Scientist: The target is an N-acetyltransferase from Muribaculaceae, and the binder is an 88-residue minibinder.
Target sequence: MMVQKQVWHRRTRYLIVTQNAATVQLELYKEPQDPDGVTAFICCLWVNEEERKHGHAGRLLDRAEEIAAREGHKRVHLEWCSLDSPQWVLEWYLRRGYEEQEFGHNSSLLVKELNQIK
Starting binder sequence: MRRRSRSWRERYASEYEAELRARESSPKYQALQQLLRIAAFALDDPDYPFPPLAVDEDPESYEEQLDRQMKQILGLIEEALKKRRARQ

Predicted structure:
Amino acid sequence: MMVQKQVWHRRTRYLIVTQNAATVQLELYKEPQDPDGVTAFICCLWVNEEERKHGHAGRLLDRAEEIAAREGHKRVHLEWCSLDSPQWVLEWYLRRGYEEQEFGHNSSLLVKELNQIK
Amino acid sequence: MRRRSRSWRERYASEYEAELRARESSPKYQALQQLLRIAAFALDDPDYPFPPLAVDEDPESYEEQLDRQMKQILGLIEEALKKRRARQ
């Protein structure tokens, strides 16, 4: 996988790309984002429809989680939105060790403790 | 509990977030992302680290940093394609 680090004033972003062009972004914040205390956020996960196999998305998440842990973050967050994603994607996150921290009508903020991955 | 339909990022957006999104909407940034995808396909090294984009730490302007990186990534793509042709 290929990784581009982007350093901004109040955050660091990692753009992660597989050879099959699947992508994800990891954002690391200098300060916890209140009220949810988010310091590491995974977003923009995308896999080509014809290549929507569990392995590509899983490798991207693993890589993002490894980077967050390496940079000293104890947990990572991501958001699932029912308007953008089918229910089986939420269940897939749950099977990978994510838990619902907060949920609403159309979305859930999920969290995973990283010290258990290693 | 009922939540708004907006994403977590949109609920906690700041003035800095608006500036970041404007930079990400630029045609050069979008072209750079497409070049990164092409490079990921062309390279044989799946763990190749791309040059970092360090907007606040680099004396070049954002546009100049994008131009430099695009040239570097194009060079990587050309070199990878040369190696593939030589192996055929």
Every structure and every outcome discussed here is computed, not measured at the bench. The starting design is the first current lead. What does E24->Y/F41->N/Y62->L do, with one swap in each of the binder's three helices?

Colleague: The predicted effect is negative, so the current lead stays as it is. Neither version is placed on the target with any confidence, so there are no contacts to explain the drop. The swaps remove a negative charge at 24, an aromatic ring at 41 and another ring at 62, but nothing shows which of these matters.

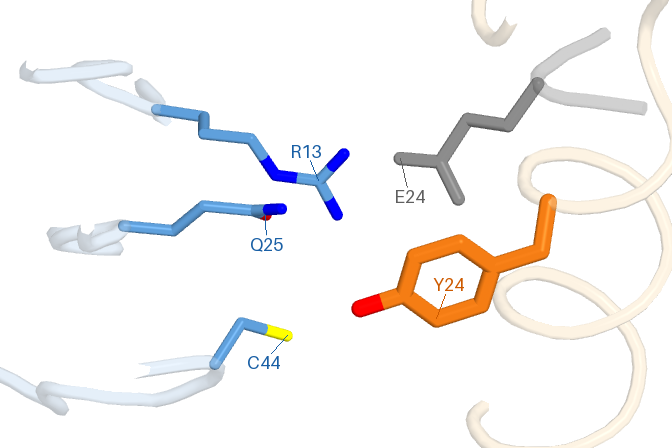
Close-up of E24->Y, with the old side chain in gray, the new one in orange and target residues R13, Q25 and C44 in blue. Only one of the repeated predictions is pictured each time, with dashes for its possible hydrogen bonds; the description keeps to bonds found in a majority of the models.

Scientist: Next, F50->P/A54->P/V55->I, all in the loop between helices 2 and 3?

Colleague: This design is expected to be a weaker binder and is dropped. Again there is no trustworthy placement before or after, so the contacts are silent. Two of the swaps add prolines, which restrict a backbone, but whether that is the cause can't be told.

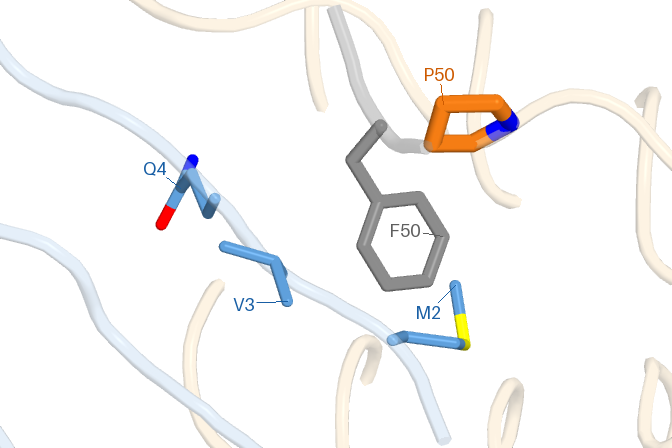
Close-up of F50->P, with target residues M2, V3 and Q4.

Scientist: And P52->D/L53->I/V55->I, in the same loop?

Colleague: Predicted affinity decreases, and the current lead doesn't change. The binder's position is still unsettled in both versions. Two swaps trade one nonpolar side chain for another, while P52->D brings in a charge; the prediction doesn't separate them.

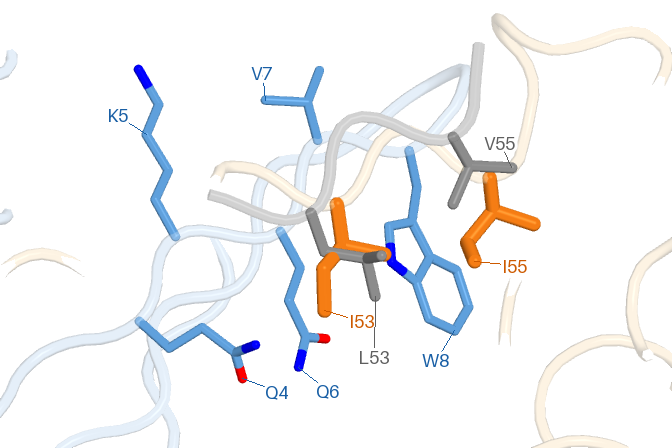
Close-up of L53->I and V55->I, with target residues Q4, K5, Q6, V7 and W8.

Scientist: Now Y16->E/L20->V/Y48->F, the first two in helix 1 and the last in the loop?

Colleague: Predicted affinity increases, and all three swaps carry forward. The binder now has a readable pose. E16 forms an H-bond with target H9 and a salt bridge with target R10, V20 rests against target W8, and F48 sits on target M2. An acid plausibly suits this basic stretch of the target, but the swaps arrive together, so none can claim the gain.

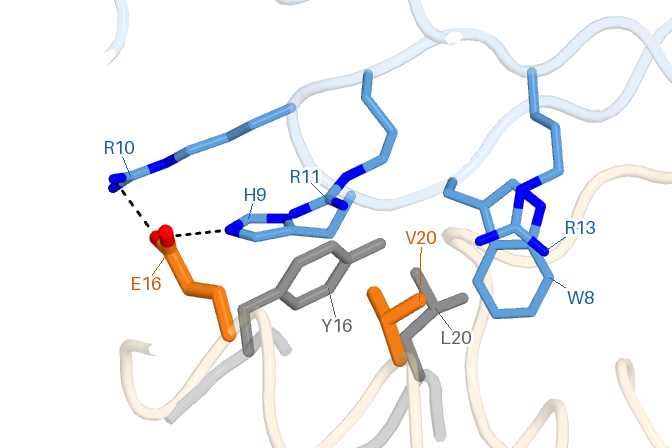
Close-up of Y16->E and L20->V, with target residues W8, H9, R10, R11 and R13.

Scientist: On that new lead, what about V55->M alone?

Colleague: It is expected to be a stronger binder, and M55 joins the current lead. V55 already pairs backbone to backbone with target V7 and touches target W8. M55 keeps both and adds side-chain contact with target Q6 and V7, probably because methionine is longer. Nearby, E16 changes partners: its salt bridge moves from target R10 to R11, and it now H-bonds to the backbone of R10.

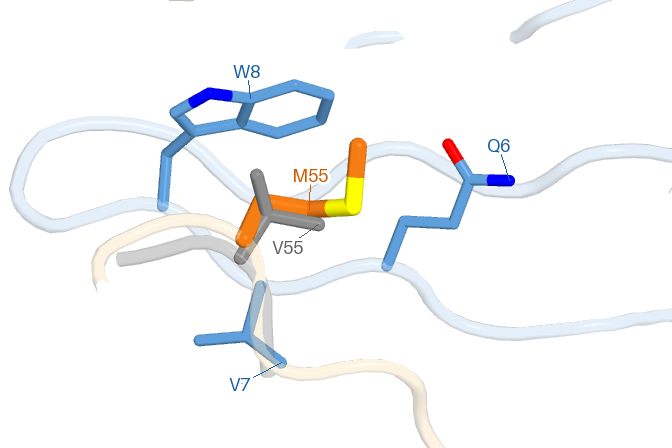
Close-up of V55->M, with target residues Q6, V7 and W8.

Scientist: R9->K, in the loop before helix 1?

Colleague: The predicted effect is close to neutral, so R9 stays. Both side chains form a salt bridge with target E27, and both sit near target R11 and R13, where like charges face each other. K9 also leans on target F41. Keeping the same charge likely explains the small difference.

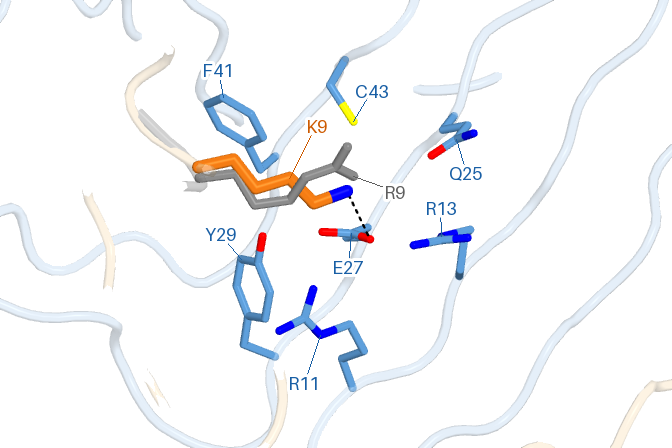
Close-up of R9->K, with target residues including R11, R13, E27 and F41.

Scientist: R37->S/P46->V, one in helix 2 and one in the loop after it?

Colleague: This one is expected to be a weaker binder and isn't kept. R37 only grazes target V17, A21 and T23, and S37 reaches nothing steadily, perhaps because it is so short. P46 has a marginal contact with target M1, and V46 does little more, grazing M1 and M2. Binder D56 also loses its contact with target W8. The two swaps can't be separated.

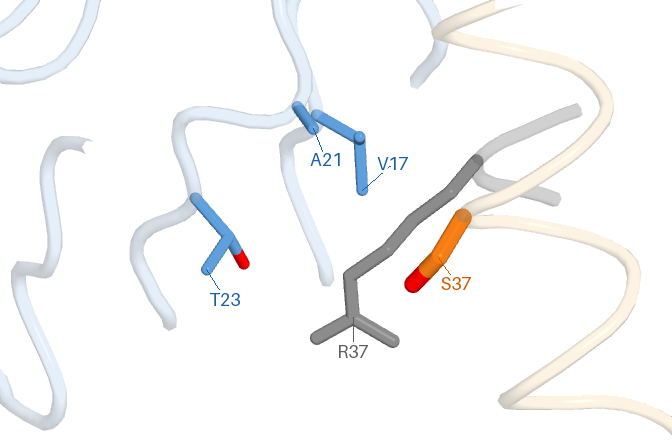
Close-up of R37->S, with target residues V17, A21 and T23.

Scientist: F50->K/L53->F, back in the long loop?

Colleague: Predicted affinity decreases sharply, and the current lead holds. Beforehand, F50 lies against target M2 and Q4, while L53 pairs through its backbone with target K5 and V7 and touches Q6. Afterwards no dependable pose remains. Putting a charge where a ring met M2 may hurt, but L53->F could matter as much.

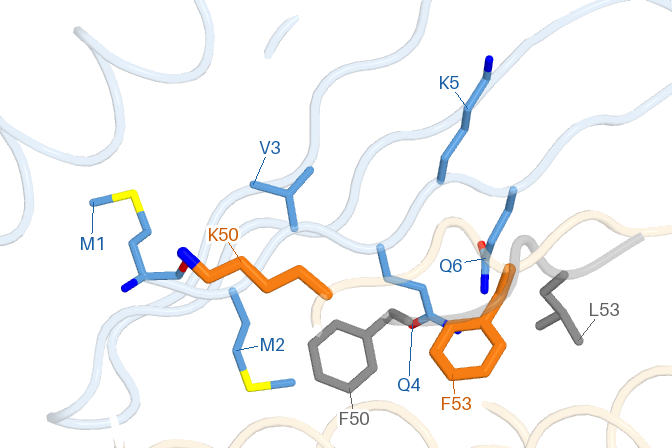
Close-up of F50->K and L53->F, with target residues M1, M2, V3, Q4, K5 and Q6.

Scientist: M1->Y/Y12->S/S14->E, near the binder's N-terminus?

Colleague: The predicted effect is negative, and none of the three is kept. Position 1 has no steady contact either way. Y12 packs against target P35, whereas S12 only grazes target R10, as might be expected when a ring is lost. S14 lightly touches target R10 and R11, and E14 touches nothing steadily, despite its charge. Binder W8 also loses its H-bonds with target D36 and E79.

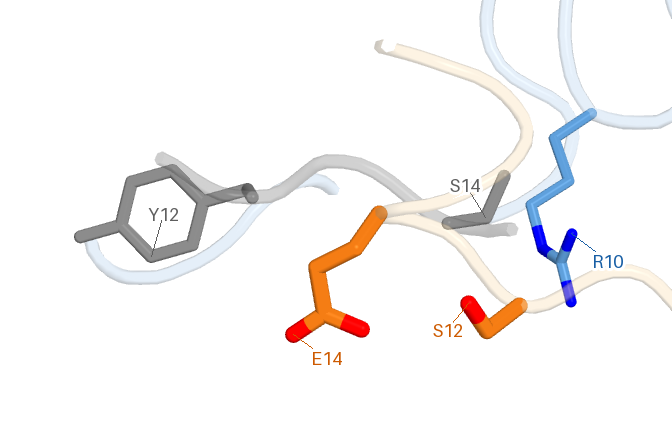
Close-up of Y12->S and S14->E, with the old binder laid onto the new pose and target residue R10 drawn.

Scientist: L32->Y/D44->H/D45->W, in helix 2 and the loop after it?

Colleague: It is expected to be a weaker binder, even though the new side chains touch more of the target. Y32 gains an H-bond with target Q4, W45 settles on target M2, and H44 H-bonds with target Q19. But D44's H-bond to the backbone of target M1 goes, and so does the salt bridge between binder R11 and target E79. Losing two acids may be part of the cost. The current lead keeps L32, D44 and D45.

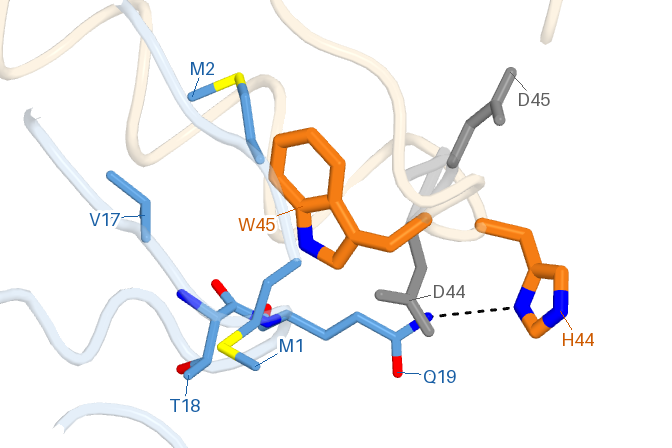
Close-up of D44->H and D45->W, with target residues M1, M2, V17, T18 and Q19.

Scientist: M55->Q on its own?

Colleague: Predicted affinity falls a long way, so M55 stays. Q55 keeps the backbone pairing with target V7 and the contact with target W8, and it gains an H-bond to the backbone of target H9. It gives up side-chain contact with target Q6 and V7. A polar amide probably suits this spot less well than methionine, though the contacts alone don't account for so large a drop.

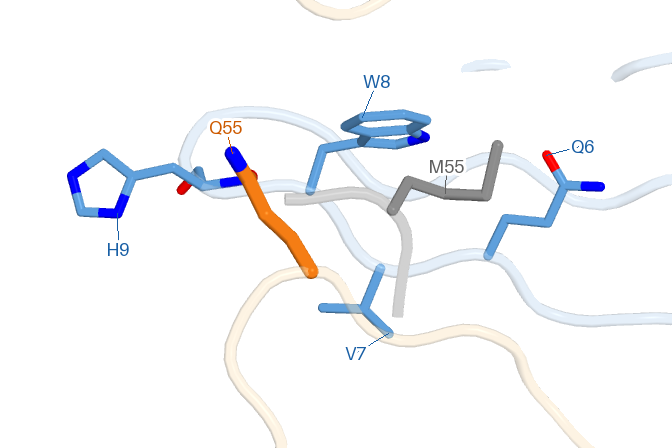
Close-up of M55->Q, with target residues Q6, V7, W8 and H9.

Scientist: E16->F/Y29->H/L53->N, spread over helix 1, helix 2 and the loop?

Colleague: The predicted effect is strongly negative, and the design is set aside. In the current lead, E16 bonds with target R10 and R11, Y29 H-bonds with target Q6, and L53 pairs with the backbone of target K5 and V7. With all three swapped, no reliable pose is left. Losing the acid beside two arginines is a plausible contributor, but not one that can be singled out.

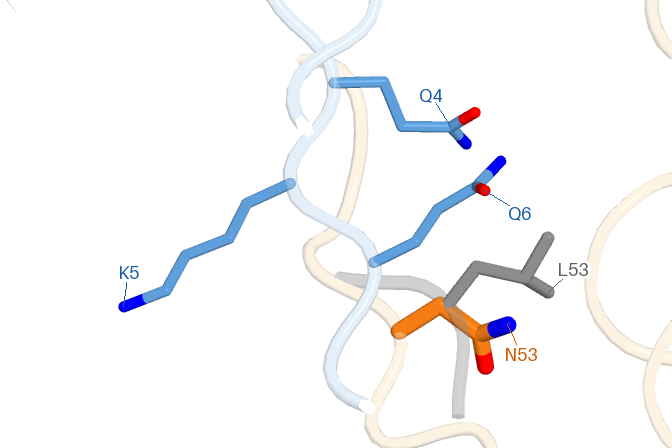
Close-up of L53->N, with target residues Q4, K5 and Q6.

Scientist: Y12->E/E16->Y, which puts the starting residue back at 16?

Colleague: This is expected to be a much weaker binder, and neither swap is kept. E12 loses Y12's contact with target P35. Y16 only skims target H9, where E16 had a salt bridge with target R11 and H-bonds to the backbone of H9 and R10. Tyrosine has no negative charge to offer those arginines, which may explain part of the fall.

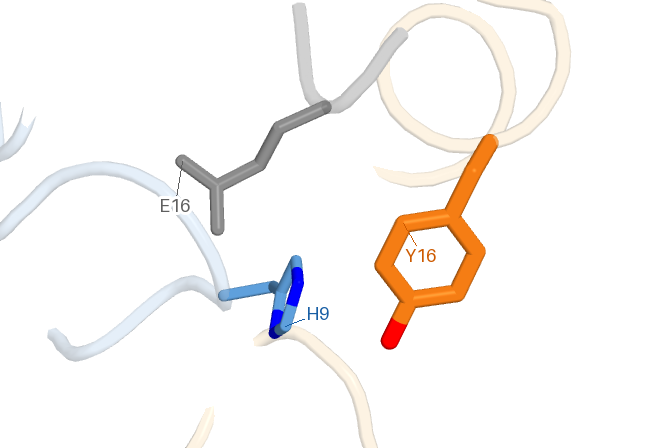
Close-up of E16->Y, with the old binder laid onto the new pose and target residue H9 drawn.

Scientist: F48->L, in the loop?

Colleague: There is essentially no change in predicted affinity, and F48 remains. F48 sits on target M2, while L48 has no steady contact. Elsewhere, binder L36 picks up target M2 and V17, which may offset the loss.

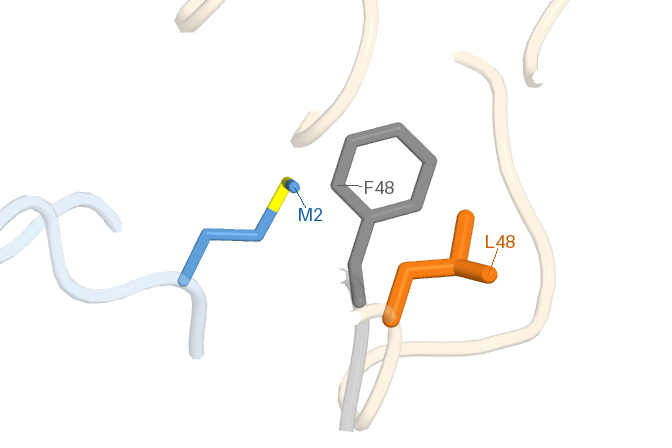
Close-up of F48->L, with target residue M2.

Scientist: W8->Y/F50->L, one in each of two loops?

Colleague: Predicted affinity increases, and both swaps enter the current lead. Oddly, the direct contacts shrink. Binder W8 spans target Y29, Q33, V38, F41, E79 and L109 and H-bonds with D36; Y8 keeps F41, E79 and L109 and adds E102. L50 still touches target M2 but not Q4. Binder E15 gains a salt bridge with target R10, which may help, but the contacts don't fully explain the gain or divide it between the swaps.

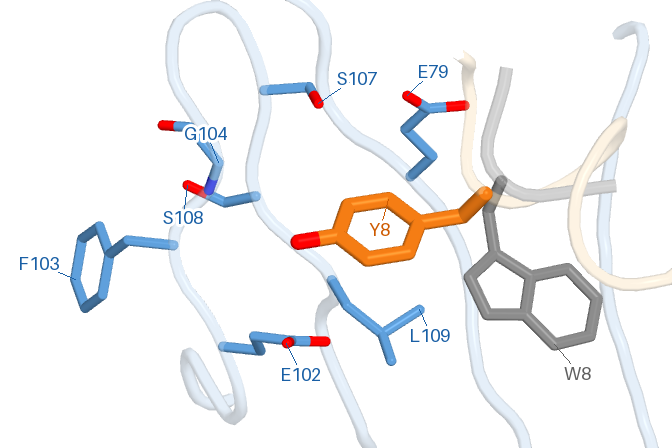
Close-up of W8->Y, with target residues including E79, E102 and L109.

Scientist: L36->I, in helix 2?

Colleague: The prediction barely moves, so L36 stays. L36 touches target M2, Q4 and V17, while I36 keeps only Q4. The two side chains are alike in size and both nonpolar, which probably limits the effect.

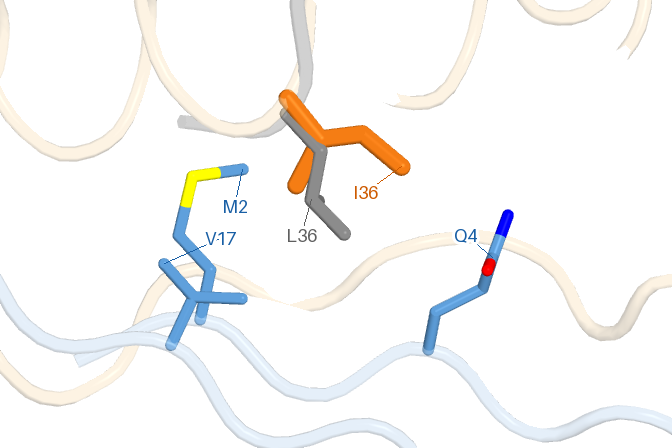
Close-up of L36->I, with target residues M2, Q4 and V17.

Scientist: E24->D/R37->F, in helices 1 and 2?

Colleague: It is expected to be a stronger binder, and both swaps carry forward. D24 keeps E24's salt bridge with target R13. R37 merely brushes target V17 and T23, whereas F37 packs against V17, A21 and T23. A nonpolar ring likely fits that patch better than a charged chain, although the pair isn't tested separately.

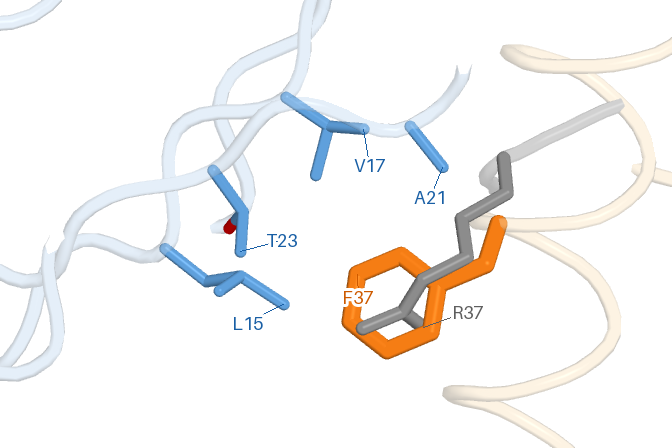
Close-up of R37->F, with target residues L15, V17, A21 and T23.

Scientist: L50->Y, in the loop?

Colleague: Predicted affinity decreases, and L50 stays. Y50 actually touches more: target M2 as well as Q4, plus backbone pairing with target V3. Meanwhile F37 loses target A21, D44 loses its H-bond with target Q19, and D45 loses its H-bond to the backbone of target M1. Those losses may outweigh the local gain, perhaps because tyrosine is bulkier.

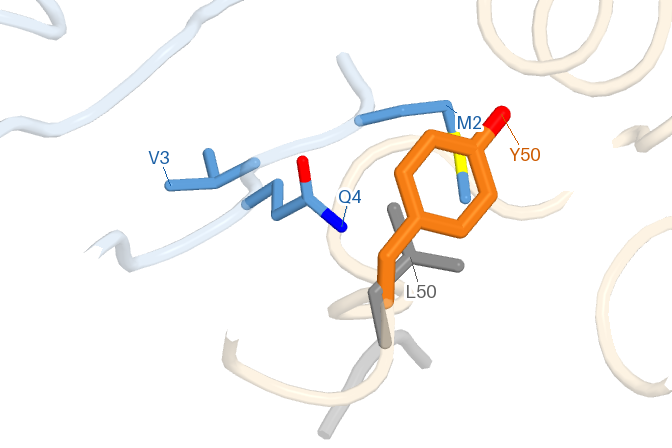
Close-up of L50->Y, with target residues M2, V3 and Q4.

Scientist: So which design is best overall, and what does it carry?

Colleague: The current lead after E24->D/R37->F is the best. It differs from the start by W8->Y, Y16->E, L20->V, E24->D, R37->F, Y48->F, F50->L and V55->M, and is predicted to bind far better, with a confident pose.
Final binder sequence: MRRRSRSYRERYASEEEAEVRARDSSPKYQALQQLLFIAAFALDDPDFPLPPLAMDEDPESYEEQLDRQMKQILGLIEEALKKRRARQ

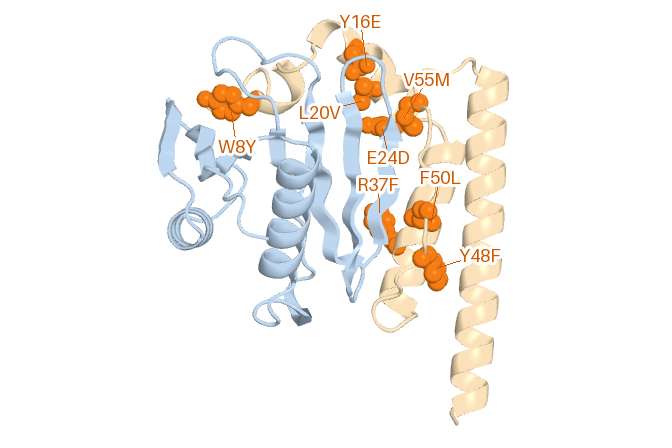
The whole final complex, with the target in pale blue, the binder in pale orange and the side chains that differ from the start as orange spheres.

Scientist: What does this target want from a binder?

Colleague: The predictions favor acids on helix 1 facing the target's basic strand: E16 for R10 and R11, E15 for R10, and D24 for R13. Aromatic replacements at 16 come only in designs that fall far, always with other swaps.

In the long loop, they favor nonpolar side chains and backbone pairing with the target's edge. M55 has the clearest support, since it beats both valine and glutamine in single swaps. L53 pairs with target K5 and V7, and every design that replaces it does worse, though never alone. At 50, leucine is favored over tyrosine; lysine and proline appear only in weaker mixed designs.

On helix 2, F37 covers target V17, A21 and T23, while L36 tolerates isoleucine. Near the N-terminus, Y8 and Y12 meet target F41, and a positive charge is favored at 9. In the loop after helix 2, D44 and D45 bond with target Q19, and D45 also pairs with R59.

What to avoid, on these predictions, is trading the acid at 16 for a ring, putting a polar side chain at 55, or judging a swap by how much it touches. Y50 gains contacts and still comes out weaker.